# Designing a minibinder for a Klebsiella sugar phosphate isomerase/epimerase

The target is a Klebsiella protein of the sugar phosphate isomerase/epimerase family, possibly a single domain of it.

Target sequence: MTQKIKRGVSLYSFQNETYLGKMSLDQAIGHCAAFGARGIEVVGEQTFAGWPECGMPEAAIADWRRLMQRHDTVPVCHDFMLDYKRYKDRPMPFDEQVRSVQNDVDFAARLGMRFIRSLVSVAPEVLVAAAPYAEDKGITILLEVHAPLHFDHPWIIRHAEAYEKKPTPGRWASCRIWGCF

The starting binder, 72 residues long: GESLLEVIKKYYKGSFPILLRGKKIALFFYDDDIIYAIFRYNMETGEIKELPVEPKRYTSEEIEELIEEVFS

Predicted complex (target, then binder):
């Protein structure tokens, strides 16, 4: 699950060792299981070489499943980021940002997970737009609010406003005449 | 009815996960490891509903049950 809806430990704790080749993914999962953590969370871009640029080959998925079986662990959550500045000459368009989150949804679903967690401030409008796709794949999108953030932080306010966003209220019933809802 | 921001202001103490599923969100309000309030907000209707809970430390399995209940 997540840190606030807790079931396990993130492999992020072993990121430097796996990145430098000092510890295999198998060893990292084994350490989590030895700590008594049955739920495994990943930072996908840090755990799987080449993700997302090179995709996730079926062989890597099969290896992942074998590791879960070997260590009697359950895949829980993929922590993801979205690089708005991937293109030097233009910002990433909104529809491309939504597709990027959908790609992370597909990734988590293929790994047998039920959650993805936003690690970087992904625009709440993008998450709202991706949520129906995630639901269709059995995935719940998660964010956590904790210290040092406070309830009047602009990020929290932006999220609340995005979730409450409605069609511009032309109080003139124009949207209802139109069939907007 | 209270707005979503008003609920956050009223209940926020230490942390709260936000979960998005379809057209709904759920907020789980924590004080340390104790869940003391859970709300669902329906983005299509604007409805806020509280899921009544006893403030305590829930197990991971109990939290999964609460997640399914709040979205049901």
């Amino acid at each position: 699950m997540t840190q606030k809806i807790k079931r396990g430990v993130s492999l992020y704790s072993f990121q430097n060792e796996t990145y430098l080749g000092k510890m295999s993914l198998d060893q990292a999962i084994g350490h989590c299981a030895a700590f008594g953590a049955r739920g495994i969370e990943v930072v996908g871009e840090q755990t799987f070489a080449g993700w997302p640029e090179c995709g996730m080959p079926e062989a890597a998925i099969a290896d992942w499943r074998r590791l879960m079986q070997r260590h009697d662990t359950v895949p829980v959550c993929h922590d993801f980021m979205l690089d708005y500045k991937r293109y030097k000459d233009r910002p990433m368009p909104f529809d491309e940002q939504v597709r990027s989150v959908q790609n992370d949804v597909d990734f988590a679903a293929r790994l047998g997970m039920r959650f993805i967690r936003s690690l970087v401030s992904v625009a709440p409008e993008v998450l709202v737009a991706a949520a129906p796709y995630a639901e269709d794949k059995g995935i719940t999108i998660l964010l956590e609010v904790h210290a040092p953030l406070h309830f009047d932080h602009p990020w929290i306010i932006r999220h609340a406003e995005a979730y409450e966003k409605k069609p511009t209220p032309g109080r003139w019933a124009s949207c209802r005449i139109w069939g907007c809802f | 009815g209270e707005s979503l921001l008003e609920v956050i202001k009223k209940y926020y103490k230490g942390s709260f996960p936000i979960l998005l599923r379809g057209k709904k969100i759920a907020l789980f309000f924590y004080d340390d490891d104790i869940i003391y309030a859970i709300f669902r907000y329906n983005m299509e209707t604007g409805e806020i509903k509280e899921l009544p809970v006893e403030p305590k430390r829930y197990t991971s399995e109990e939290i999964e049950e609460l997640i399914e209940e709040v979205f049901s």

The site includes a target strand running from Thr140 to His146, a loop carrying His150 and Phe151, and helices bearing Val128 and Tyr163. The binder pairs its first strand with that target strand and rests its first helix nearby.

All structures and outcomes here come from computational prediction, and none is measured in an experiment. Each candidate is made from the working design, the best so far, and compared with it.

## The binder's strands

What happens with tyrosine in place of Leu19 and aspartate in place of Tyr30?

Result: The pair is predicted to be strongly deleterious. Leu19, in the first strand, packs against target Thr140 and Leu142, while Tyr30, in the second, makes no stable contact. The candidate cannot be placed reliably on the target, and this comparison does not separate the two substitutions.

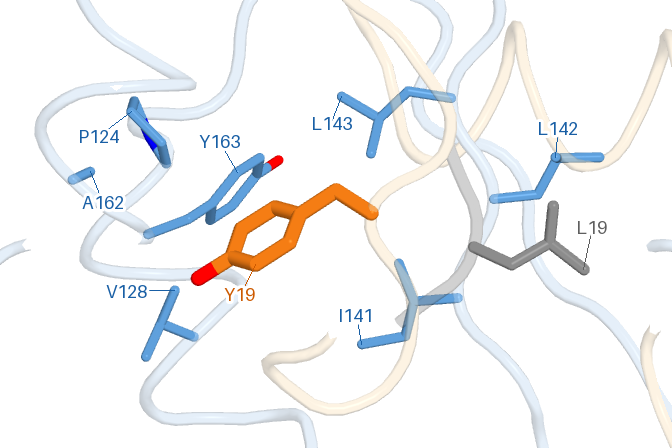
Tyrosine in place of Leu19, overlaid on the earlier pose near target Ile141, Leu142 and Leu143, with the old side chain gray, the new one orange and the target blue. Here and below, any dashes link polar atoms that lie close in one sampled model; the text follows the consensus of the predictions, so the two can differ.

How does the binder fare with lysine in place of Leu19?

Result: It is predicted to bind far more weakly, again without a reliable pose. Lysine ends in a charge, which probably suits the packing against target Thr140 and Leu142 less well than leucine's branched, nonpolar tip.

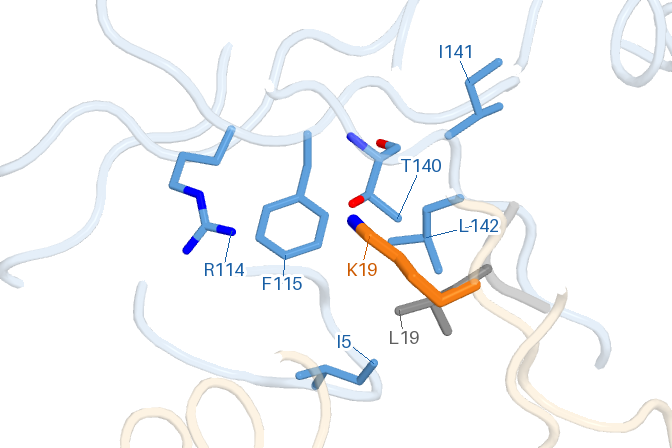
Lysine in place of Leu19, overlaid on the earlier pose near target Phe115, Thr140 and Leu142.

What is the effect of valine in place of Ile25?

Result: This substitution is predicted to boost binding. Both side chains pack against target Tyr163 from the second strand, valine with one carbon fewer. Elsewhere, binder Leu20 stops packing against target Ile141. The smaller residue may let the surfaces settle together, but the contacts do not explain the gain. Val25 joins the working design.

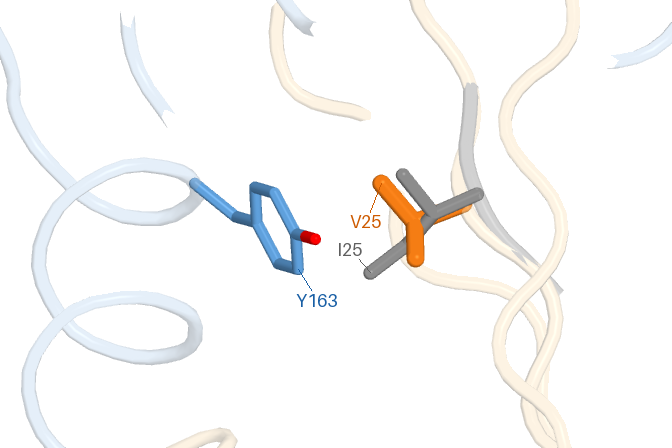
Valine in place of Ile25, beside target Tyr163.

## The loops and the paired strand

What follows from serine in place of Tyr12?

Result: The change is expected to hurt. From the loop after the first helix, Tyr12 packs against target His150 and Phe151 and hydrogen bonds to the backbone of target Leu149. Serine keeps a hydroxyl but seems too short to hold any of these contacts. Binder Ser15 also loses touch with target His146, as does binder Leu20 with target Ala131.

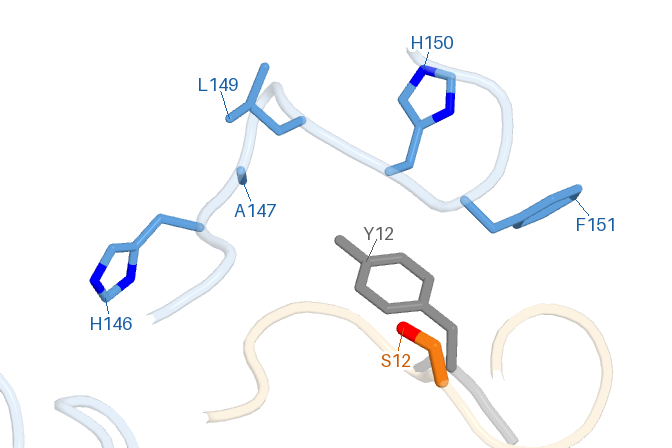
Serine in place of Tyr12, near target Leu149, His150 and Phe151.

How does phenylalanine in place of Ile18 compare?

Result: It is predicted to diminish binding sharply. Either residue, in the first strand, makes a backbone hydrogen bond with target Leu143 and packs against target Leu143, Val145 and Tyr163. The unchanged contacts offer no explanation, though a rigid ring may fit poorly in a space that suits isoleucine.

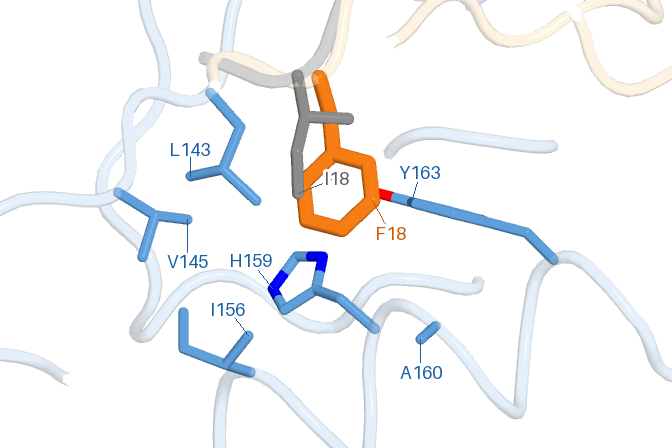
Phenylalanine in place of Ile18, among target Leu143, Val145 and Tyr163.

What does glutamine in place of Met43 do?

Result: The candidate is predicted to bind much more weakly. Met43 reaches from a loop to pack against target Val128 and Tyr163. Glutamine trades both contacts for a hydrogen bond to the backbone of Tyr163, and the binder shifts position. Although similar in length, its polar amide appears to be a poor substitute on this hydrophobic patch.

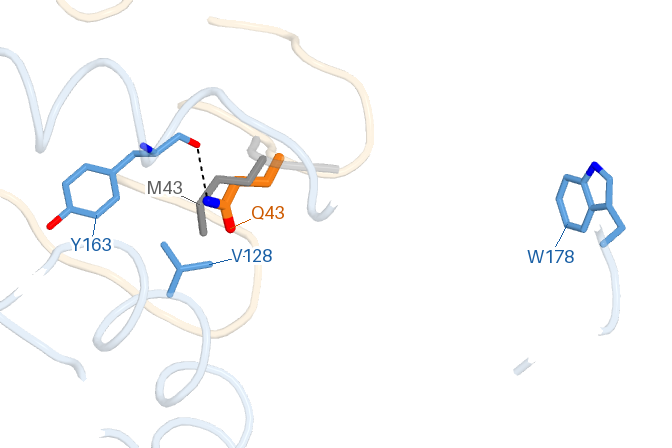
Glutamine in place of Met43, near target Val128 and Tyr163.

## The helices and their neighbors

What comes of arginine in place of Lys9 together with isoleucine in place of Glu68?

Result: The combination is predicted to be deleterious. In the first helix, arginine packs against target Phe151 just as lysine does. In the second, isoleucine gives up the salt bridge from Glu68 to target Arg114 and finds no lasting contact. The lost charge pair is a plausible cause, but neither substitution is tested alone.

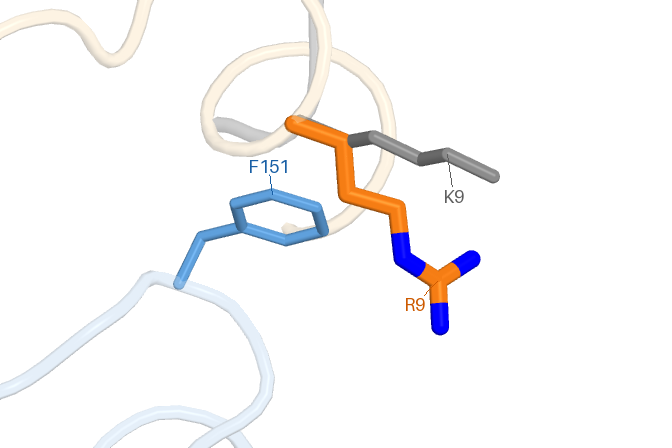
Arginine in place of Lys9, beside target Phe151.

How about alanine in place of Leu4 and lysine in place of Phe16?

Result: Together they are expected to hurt badly, and no dependable pose emerges. Leu4, in the first helix, packs against target Tyr163 and Glu164, and its backbone hydrogen bonds to Glu164. Phe16, in the first strand, packs against target Val145 and pairs with its backbone. Both substitutions remove hydrophobic surface, so either or both could be responsible.

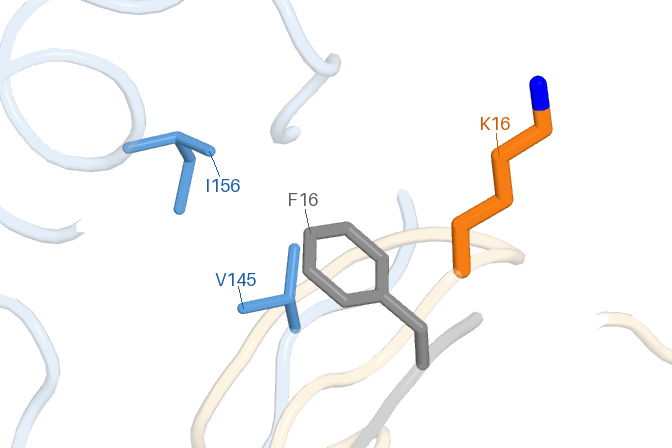
Lysine in place of Phe16, overlaid on the earlier pose near target Val145 and Ile156.

## Around target Val128 and the strand pairing

What happens with isoleucine in place of Met43?

Result: A large drop in binding is predicted. Isoleucine still packs against target Val128 but loses target Tyr163. Being nonpolar is apparently not enough here, and spanning both residues may take methionine's longer, unbranched chain.

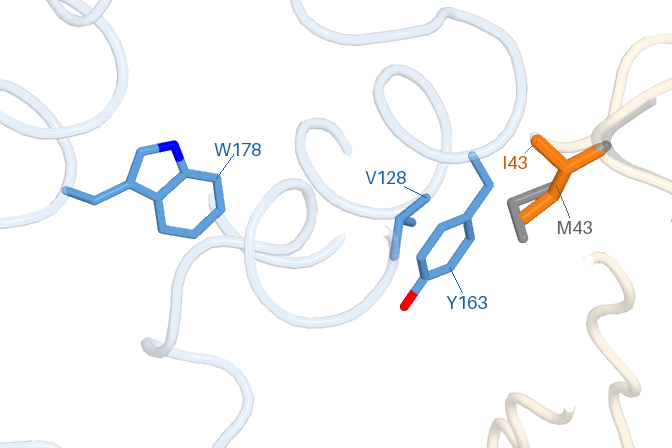
Isoleucine in place of Met43, near target Val128 and Tyr163.

What is the effect of serine in place of Gly22?

Result: This substitution is predicted to be highly deleterious. Gly22, in the loop after the first strand, only grazes target Ala131, Pro132 and Glu135. Serine makes no stable contact, and the pose moves. Binder Arg21 leaves target Glu135 and the like charge of Arg114, while binder Tyr41 loses its packing on target Tyr163. The turn may need a backbone shape that glycine adopts most easily.

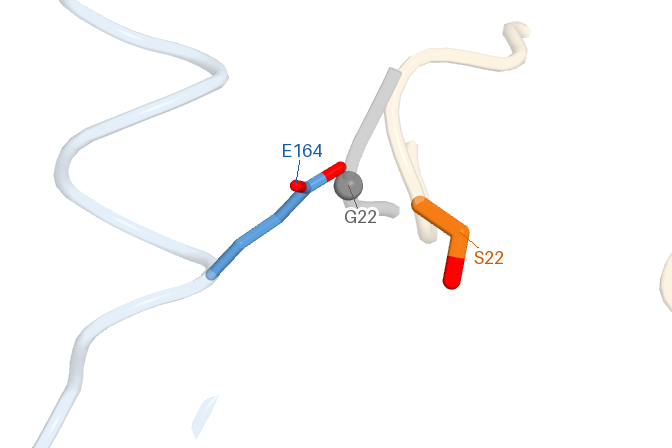
Serine in place of Gly22, with the old binder overlaid on the new pose and target Glu164 drawn.

How does the binder respond to arginine in place of Leu20?

Result: It is predicted to bind far more weakly, with no trustworthy pose. Leu20 pairs its backbone with target Ile141 and packs among target Leu127, Val128, Ala131 and Tyr163. A long, charged side chain is probably costly to bury in such hydrophobic surroundings.

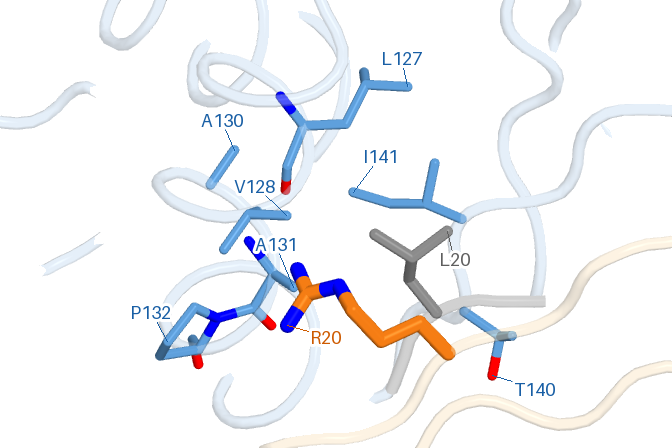
Arginine in place of Leu20, overlaid on the earlier pose near target Leu127, Val128 and Ala131.

What does tyrosine in place of Leu19 do on its own?

Result: It is predicted to diminish binding greatly, and again the binder cannot be placed reliably. Tyrosine thus suffices for a large loss without aspartate at binder position 30. Since lysine also fares poorly, the space against target Thr140 and Leu142 seems to favor a compact, nonpolar side chain.

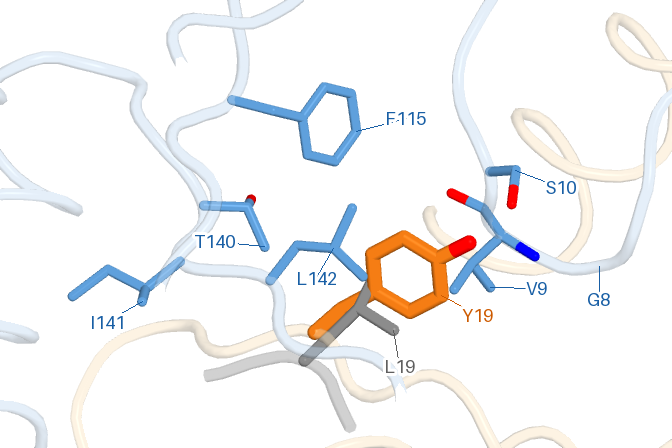
Tyrosine in place of Leu19, overlaid on the earlier pose near target Phe115, Thr140 and Leu142.

## The first helix and the strand pairing

What follows from methionine in place of Leu5 with leucine in place of Met43?

Result: The pair is expected to hurt substantially. In the first helix, Met5 keeps leucine's packing against target Ile157 and Ala160 and adds a backbone hydrogen bond to target Glu164. Leu43 keeps target Tyr163 but loses Val128. That fits the idea that position 43 must reach both, although a cost from Met5 cannot be excluded.

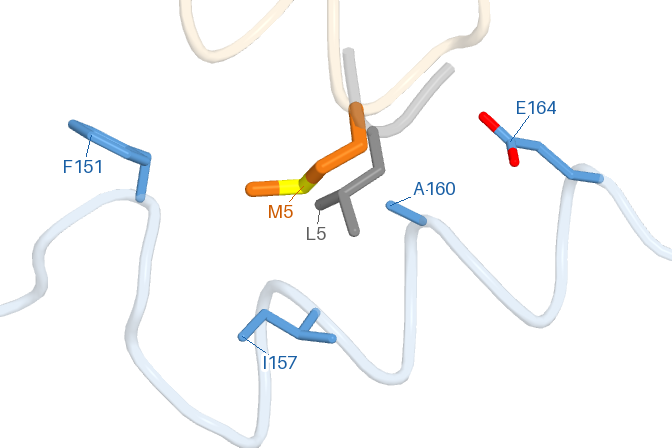
Methionine in place of Leu5, near target Ile157, Ala160 and Glu164.

What comes of lysine in place of Pro17 and isoleucine in place of Val53?

Result: These substitutions are predicted to be beneficial. Pro17, in the first strand, only brushes target Leu142, Leu143 and Glu144. Lysine packs against Leu142 and Glu144 and forms a salt bridge with the latter. It also supplies the backbone NH that proline lacks, which may steady the strand. Loop position 53 has no stable target contact with either residue. Lys17 is therefore the likelier contributor, though it is not tested alone. Both enter the working design.

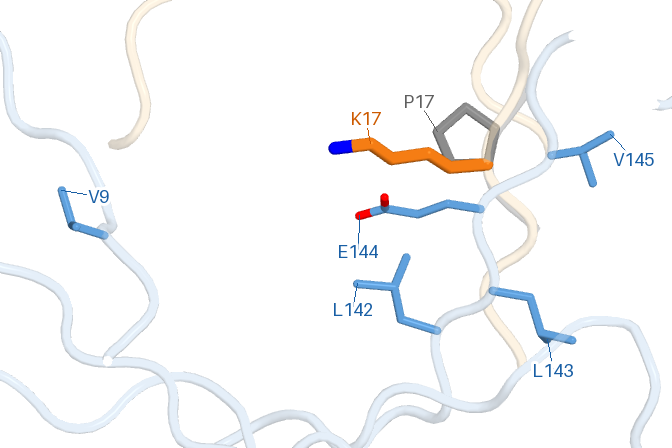
Lysine in place of Pro17, beside target Leu142 and Glu144.

## The helices and the adjoining loop

How does the binder fare with lysine in place of Leu5 and valine in place of Ile67?

Result: The pair is predicted to be neutral. Lys5 keeps target Ala160, loses Ile157 and gains a salt bridge with Glu161. In the second helix, the shorter Val67 loses isoleucine's contact with target Phe115, while binder Ser60 gains packing against target Arg7. Gains and losses may cancel, or each may be small. The working design stays as it is.

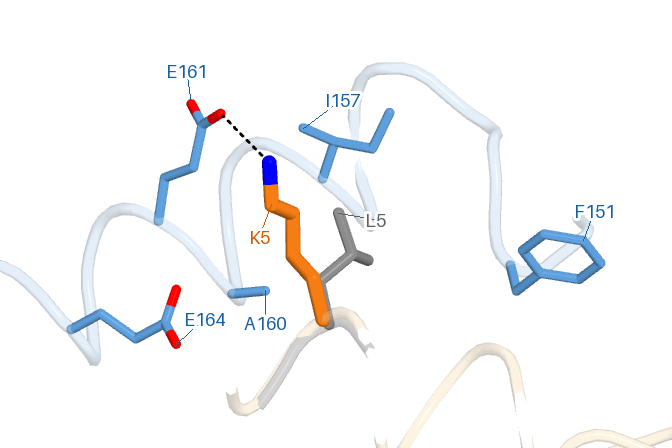
Lysine in place of Leu5, near target Ile157, Ala160 and Glu161.

What is the effect of methionine in place of Tyr12?

Result: Binding is predicted to stay about the same. Methionine keeps the packing against target His150 and Phe151 but lacks the hydrogen bond to the backbone of target Leu149. Set beside the predicted loss with serine, this suggests that packing matters more here than the hydrogen bond. The working design keeps Tyr12.

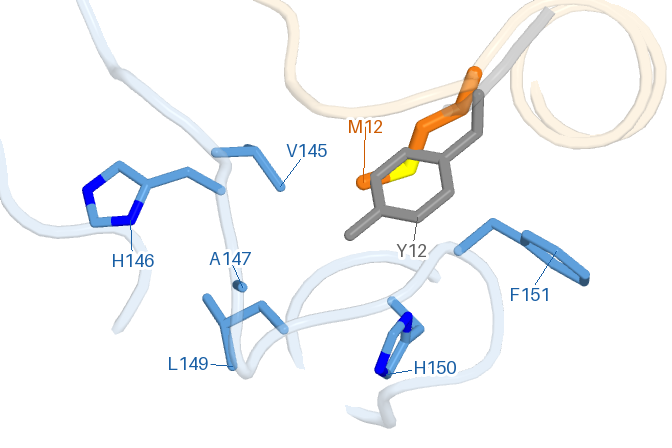
Methionine in place of Tyr12, beside target His150 and Phe151.

## What this target wants from a binder

The best design carries Lys17, Val25 and Ile53. It is predicted to bind much more tightly than the starting binder, with a confidently modelled interface.

Its sequence: GESLLEVIKKYYKGSFKILLRGKKVALFFYDDDIIYAIFRYNMETGEIKELPIEPKRYTSEEIEELIEEVFS

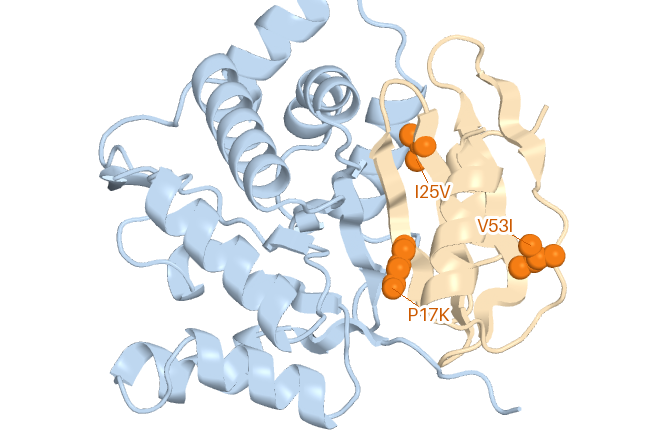
The whole final complex, with the target pale blue, the binder pale orange and the side chains that differ from the start as orange spheres.

The predictions favor a binder strand whose positions 16, 18 and 20 pair with the backbone of target Val145, Leu143 and Ile141. Along it, they favor branched aliphatic side chains at 18, 19 and 20, and probably a hydrophobic one at 16. Lysine at 17 appears to complement target Glu144, and glycine is preferred in the turn at 22.

Around the strand, they favor methionine at binder position 43 to span target Val128 and Tyr163, valine at 25 against Tyr163, and a side chain at 12 large enough to reach target His150 and Phe151. Binder Leu4 and the salt bridge from Glu68 to target Arg114 seem worth keeping, though both are tested only in pairs.

The predictions argue against aromatic rings at binder positions 18 and 19, positive charges at 19 and 20, serine at 12 or 22, and polar or branched replacements for Met43.